Shaping a nanobody against a bacterial nucleotidyl transferase domain

A surface that mixes hydrophobic side chains with charged ones poses a chemical problem: a binder must cover the former without stripping the latter of water and leaving them unpartnered. Our target, a bacterial polymerase nucleotidyl transferase domain-containing protein, presents such a patch on its helices and neighbouring loops.

The target sequence is: MALKISLPQKSIHELCQRWQITELSAFGSVLRDDFHPNSDIDLLVTFSPTSDWGLLEHIEIQQELESILGRKVDLISKRAIERSQNWIRRQEILSTAQKIYAQQS

The starting nanobody, 122 residues long, is: QVQLQESGGGLVQPGGSLRLSCAASGFTSGILSMYWVRQAPGEGREWVSVIFLSNGAIAYADSVKGRFTIARDNVKNTLYLLMDSLKSDDTAVYYCAAIVNDSRTRKVRRHWGQGTQVTVSS

Predicted complex (target, then binder):
Amino acid sequence: MALKISLPQKSIHELCQRWQITELSAFGSVLRDDFHPNSDIDLLVTFSPTSDWGLLEHIEIQQELESILGRKVDLISKRAIERSQNWIRRQEILSTAQKIYAQQS
Amino acid sequence: QVQLQESGGGLVQPGGSLRLSCAASGFTSGILSMYWVRQAPGEGREWVSVIFLSNGAIAYADSVKGRFTIARDNVKNTLYLLMDSLKSDDTAVYYCAAIVNDSRTRKVRRHWGQGTQVTVSS
């Protein structure tokens, strides 16, 4: 599957570094042919283990991403998906997600 | 060097009102949001209210909606929390916090105040 939009890679890279994001991936309709101009962008995020970001920081990051991408973003924690008891959704998301940023170690 | 200093706490009866202040000093530009959290004895910190400076959006925890109001004075660089209809459950130390995009380090940082005690008791 491939992204149906062009991404501002420099802006995404800078955001991820500032917020200590270790991985950011796209999933859902943005990877499929049914993606529309009004579709939200579904993103999966992993933070550094040393960050202690909570709900308010999550909202701030989502708003920054919406500003960068020019559309609504649904930002979801990868670790929350990995812990989900809904194994069908977990497997579908994790097997189809495409990395758009990964921190080099 | 970022410093946040809260004031305005005290003892108040149920149904009463208080206004908390949080004065910011030593800041470089780059505040993304300012917010209030509270911590009751023996409990973790609970977020209360936030103002996002990038778009002006305001949010409240469900437990305080309709009773508390957050406001910011840009000239005084001061964050306020106006608390009405106070209940015993509102008793806590209230902390001011700021999320700052520090352009010098290119990192986002969280800064905390020292806290101010609010006690709601008959």

All structures and outcomes here are computed predictions, untested by experiment. Numbering runs sequentially along each chain and follows no antibody scheme.

At the start, binder Y35, W47 and V50 gather around target L56, while binder R110 forms salt bridges with target D52 and E57. Each design is built on the best so far, called the baseline, and compared with it. Only improvements carry forward.

Design 1 is N55T/V100A. Binder N55, in CDR2, grazes target Q63, and V100, in CDR3, has no lasting target contact. By the model's reckoning, the variant binds more strongly, and it becomes the baseline. Neither position changes its contacts, but binder N101 gains a hydrogen bond to target R18, binder K107 meets target Q20, and binder F52 leaves target E60. The benefit may be indirect, and neither edit can be singled out.

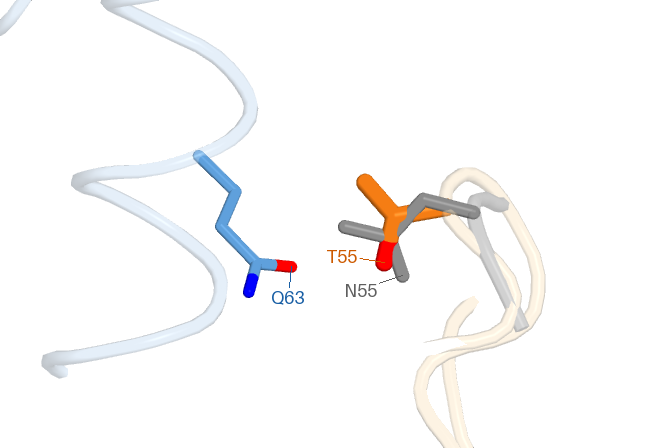
N55T beside target Q63, with the old side chain gray, the new one orange and target residues blue. Only one of the repeated predictions is pictured each time, with dashes for its possible hydrogen bonds; the text follows the consensus of the predictions, so the two can differ.

Design 2 is V108P. Binder V108, in CDR3, rests against target R18 and W19 and shares a backbone hydrogen bond with R18. The predicted verdict is that the edit destabilizes binding. Proline still touches both residues, but the hydrogen bond disappears and the pose shifts, pulling binder L32 and V50 from their partners. Proline lacks an amide hydrogen and restricts the backbone, which probably spoils the pairing.

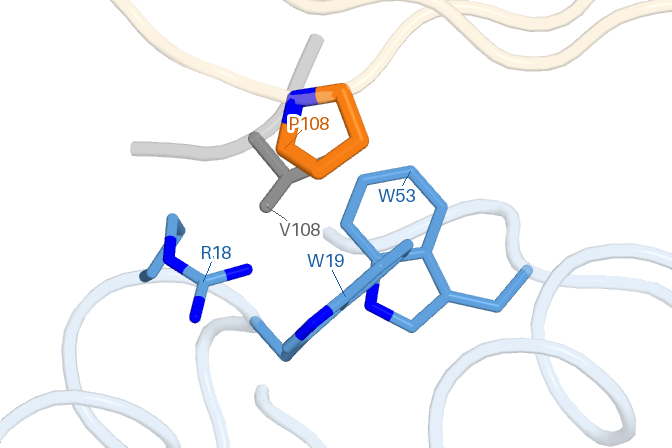
V108P with target R18, W19 and W53.

Design 3 is I99V/V108Q. Binder I99, in CDR3, lies against target W19 and E57, and V108 against target R18 and W19. Relative to the baseline, the pair weakens the predicted association. Those contacts persist and Q108 also reaches target W53, but binder N101 loses its hydrogen bond to target R18. That loss may contribute, though either edit could be responsible.

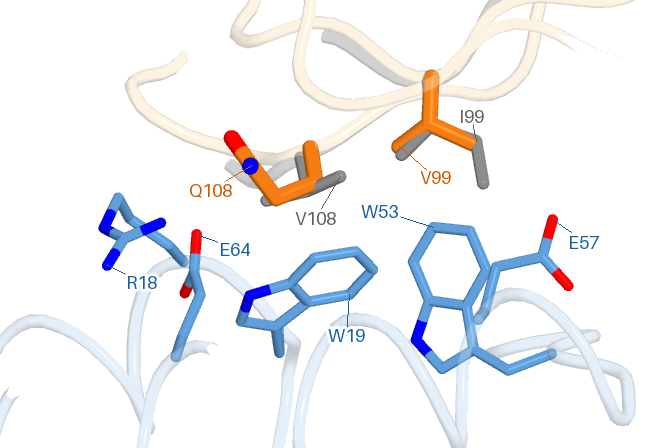
I99V/V108Q with target R18, W19, W53 and E57.

Design 4 is Y35W/I99Q. Binder Y35, in CDR1, touches target L56, while I99 touches target W19 and E57. The model rates this variant a weaker binder. W35 extends to target I59, but Q99 only brushes its neighbours. Looser packing at 99 or the bulk of tryptophan could explain the decline.

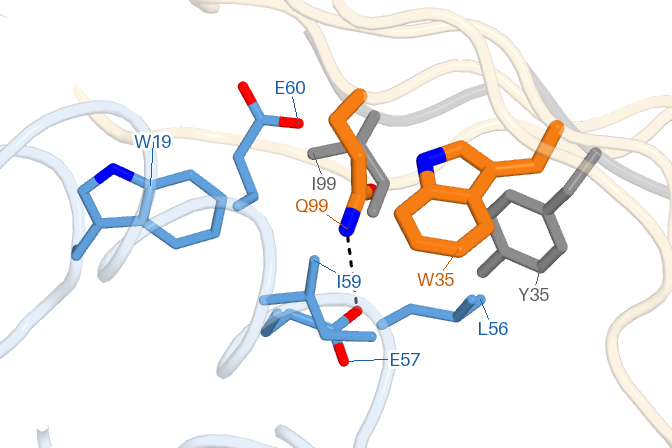
Y35W/I99Q with target W19, L56, E57, I59 and E60.

Design 5 is F52Y/V108Y. Binder F52, in CDR2, covers target I59 and Q63, and V108 sits on target R18 and W19. The change is computed to destabilize binding. Y52 trades target I59 for E60, Y108 keeps the valine's contacts, and binder L32 leaves target W19. Lost hydrophobic contact is a plausible cost.

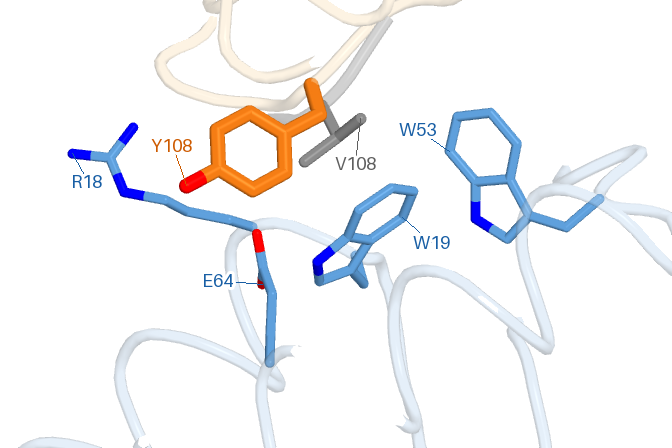
V108Y with target R18, W19, W53 and E64.

Design 6 is I99N, replacing the isoleucine that lies against target W19 and E57. Relative to the baseline, it greatly strengthens the predicted association and is carried forward. N99 hydrogen bonds to target E57 while staying packed against it. Binder S33 gains a hydrogen bond to target E60, which binder F52 now touches in place of L32, and binder V108 reaches target W53. The likely lesson is that a carboxylate at an interface benefits from a well-placed donor, which hydrocarbon cannot supply.

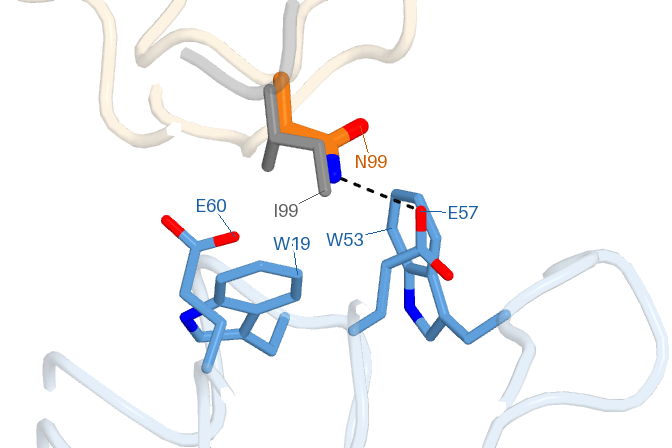
I99N with target W19, W53, E57 and E60.

Design 7 is L32Y/F52N. Binder L32, in CDR1, contacts target W19, and F52 spans target I59, E60 and Q63. By the model's reckoning, this is a far weaker binder. It cannot be placed reliably on the target, so there are no new contacts to read. Removing the ring at 52 or crowding position 32 might be the cause.

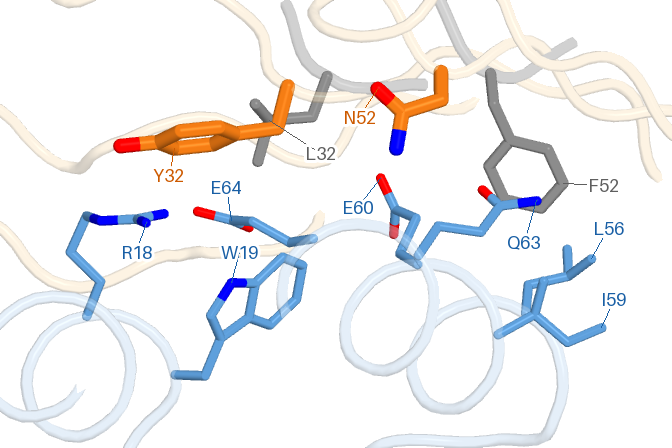
L32Y/F52N with target residues including W19, I59, E60 and Q63.

Design 8 is N99D, at the binder asparagine that hydrogen bonds to target E57. The predicted verdict is a less stable complex. Aspartate still lies against E57, but now brings a negative charge close to it, and the bond from binder S33 to target E60 is lost. Since the two side chains are nearly the same shape, repulsion and the missing donor are the likely explanation.

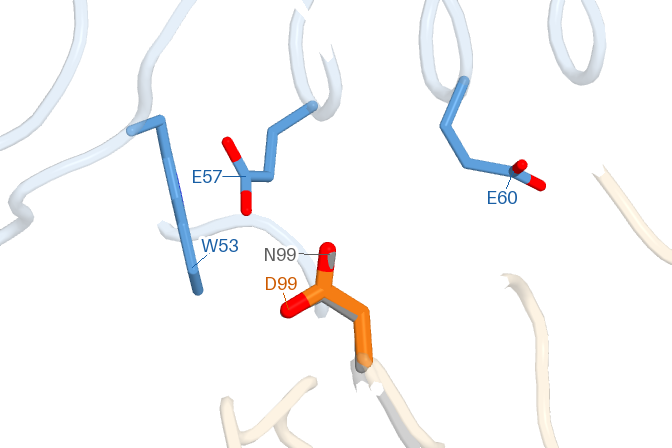
N99D with target W53, E57 and E60.

Design 9 is S33G/F52L. Binder S33, in CDR1, hydrogen bonds to target E60, and F52 covers target I59, E60 and Q63. Against the baseline, the modelled association is much weaker. Glycine has no hydroxyl to offer E60, and leucine misses I59. Both losses may matter, and a new bond from binder N99 to target E60 apparently does not compensate.

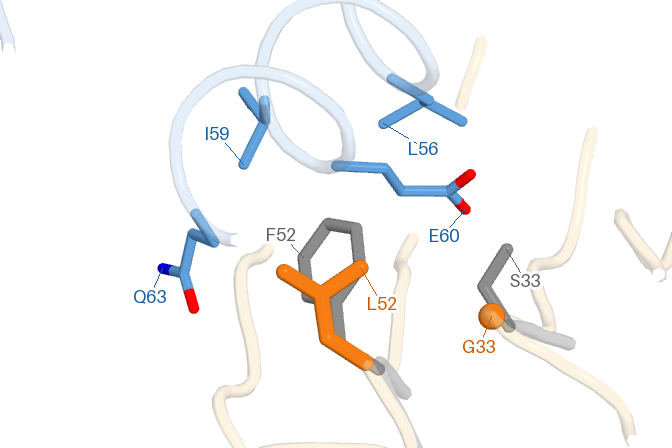
S33G/F52L with target L56, I59, E60 and Q63.

Design 10 is N99Y/V108S. Binder N99 bonds to target E57, while V108 touches target R18, W19 and W53. The model expects far weaker binding and settles on no trustworthy pose. Without contacts, we can only suppose that tyrosine is too large or that serine offers too little nonpolar surface.

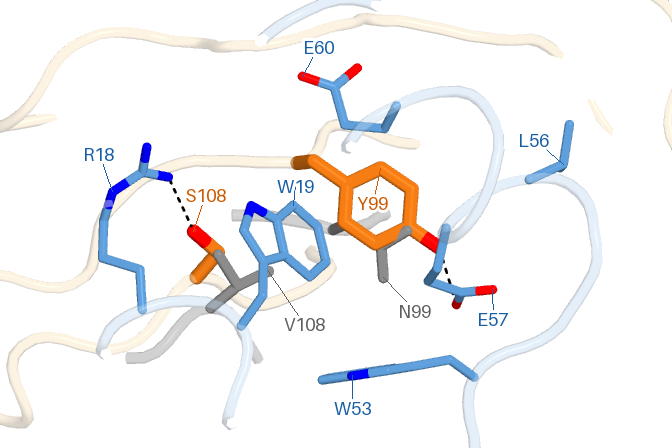
N99Y/V108S with target residues including R18, W19, W53 and E57.

Design 11 is A57T/N101D. Binder A57, in CDR2, skims target Q63, and N101, in CDR3, hydrogen bonds to target R18. The computed verdict is stabilizing, and both edits join the baseline. T57 remains marginal, whereas D101 forms a salt bridge with R18. Binder F52 also gains target L56, and binder V108 leaves target W53. The charge pair is the likeliest contributor, though it is not tested alone. Notice that aspartate here faces a positive charge, whereas at 99 it faces a negative one.

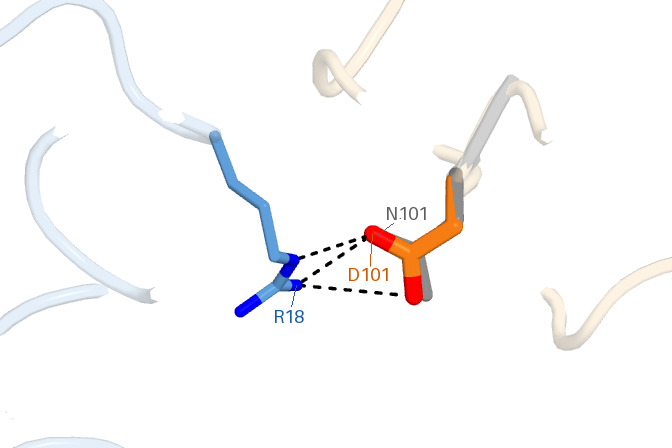
N101D with target R18.

Design 12 is L53F. Binder L53, in CDR2, makes no persistent contact with the target. Relative to the baseline, the predicted association is essentially unaltered, and leucine stays. Phenylalanine finds no partner either, which probably explains the indifference.

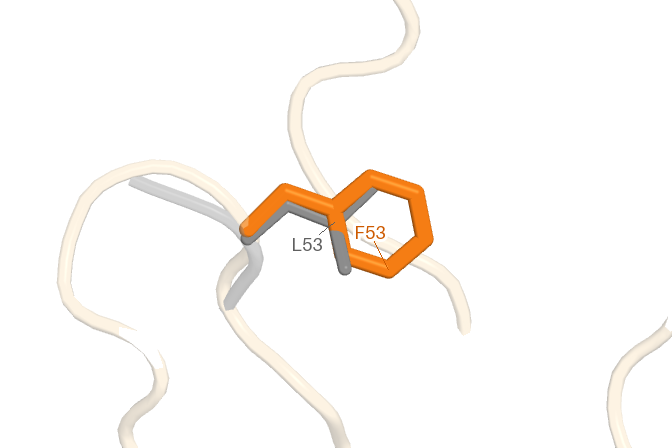
L53F, with no target residue near enough to draw.

Design 13 is K107L/V108L, both in CDR3. Binder K107 leans on target Q20, and V108 on target R18 and W19. By the model's reckoning, the variant binds far more weakly. Yet these contacts and the backbone hydrogen bond survive, and L108 adds target W53. The contacts do not explain so large a drop.

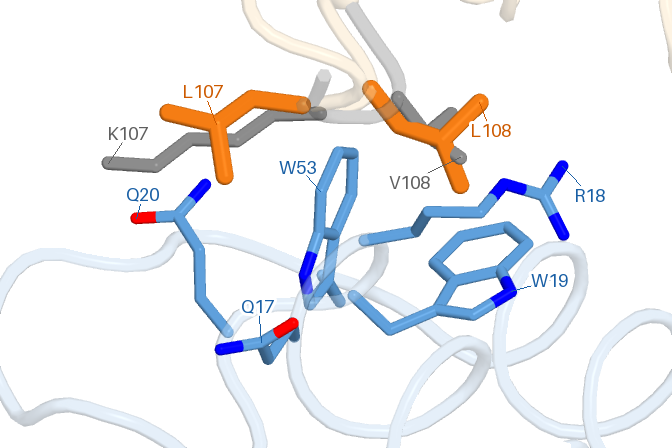
K107L/V108L with target Q17, R18, W19, Q20 and W53.

Design 14 is V108Y alone, at the valine that lies on target R18 and W19. The edit is predicted to be strongly destabilizing. Tyrosine keeps both partners and the backbone bond, so the contacts again give no clear cause. Perhaps the compact, beta-branched valine fits the space or supports the backbone conformation better.

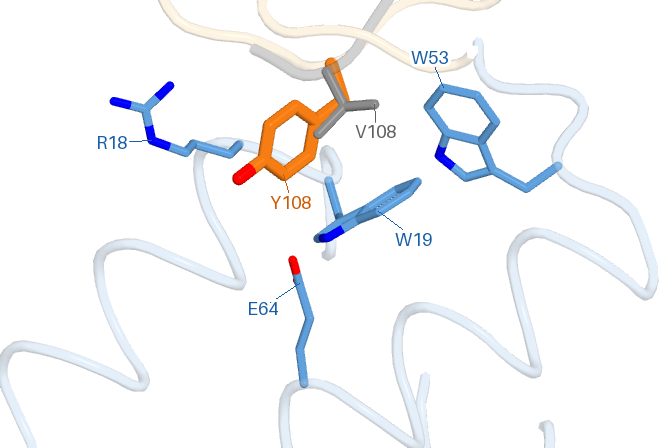
V108Y among target R18, W19, W53 and E64.

Design 15 is T55N/N99K. Binder T55 now rests on target Q63, and N99 hydrogen bonds to target E57. Compared with the baseline, the pair weakens the modelled association. K99 forms salt bridges with target E57 and E60, but N55 hardly reaches Q63, binder Y35 loses its bond to E57, and binder F52 leaves target L56. These losses may outweigh the new charge pairs.

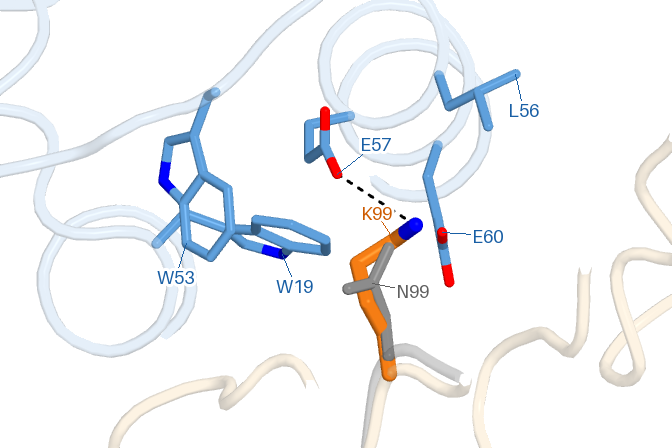
N99K with target W19, W53, L56, E57 and E60.

Design 16 is T55K/D101T. Binder T55 touches target Q63, and D101 pairs with target R18. The model judges the variant a weaker binder. K55 keeps Q63 and adds a salt bridge to target E66, while T101 scarcely meets R18. The new bridge seems not to repay the lost one, although the two edits cannot be separated.

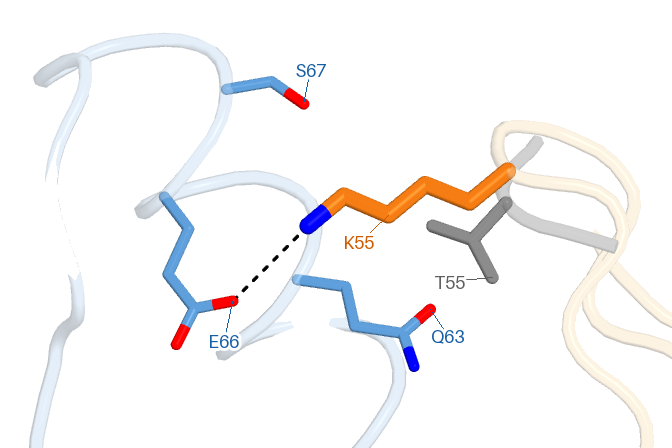
T55K with target Q63, E66 and S67.

The best of the series is design 11, which carries N55T/A57T/I99N/V100A/N101D and is predicted to bind far better than the start.

Its sequence is: QVQLQESGGGLVQPGGSLRLSCAASGFTSGILSMYWVRQAPGEGREWVSVIFLSTGTIAYADSVKGRFTIARDNVKNTLYLLMDSLKSDDTAVYYCAANADDSRTRKVRRHWGQGTQVTVSS

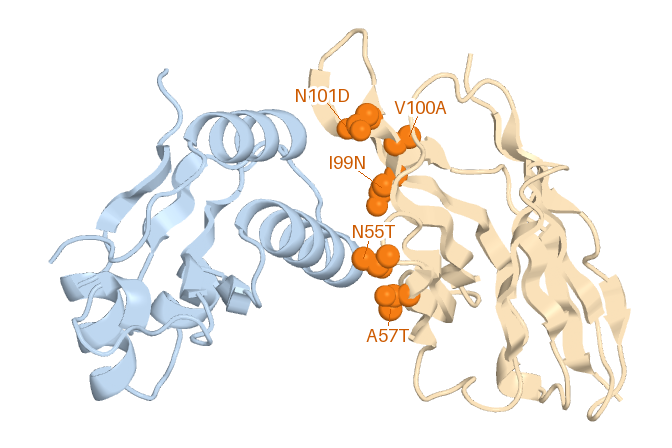
The whole final complex, with the target pale blue, the binder pale orange and side chains that differ from the start as orange spheres.

What, then, does this target want? The predictions favor hydrophobic cover for target L56 and I59, supplied by binder Y35, W47, V50 and F52, and for target W19, supplied by binder L32 and V108. Every design replacing F52 fares worse, though each carries a second edit. At binder 108, valine outranks every alternative tried, with its backbone paired to target R18.

Around that core, the predictions favor a partner for each charge. Binder 99 does best with a short, neutral donor, asparagine, facing target E57, and this is the clearest gain from a single edit. The best design also offers a hydroxyl from S33 to target E60, a carboxylate from D101 to target R18, and the positive R110, never varied here, to target D52 and E57. Binder T55 and K107 add contacts with target Q63 and Q20. The predictions argue against a negative charge at 99, against proline or a bulky ring at 108, and against assuming that an added contact or salt bridge makes a better design.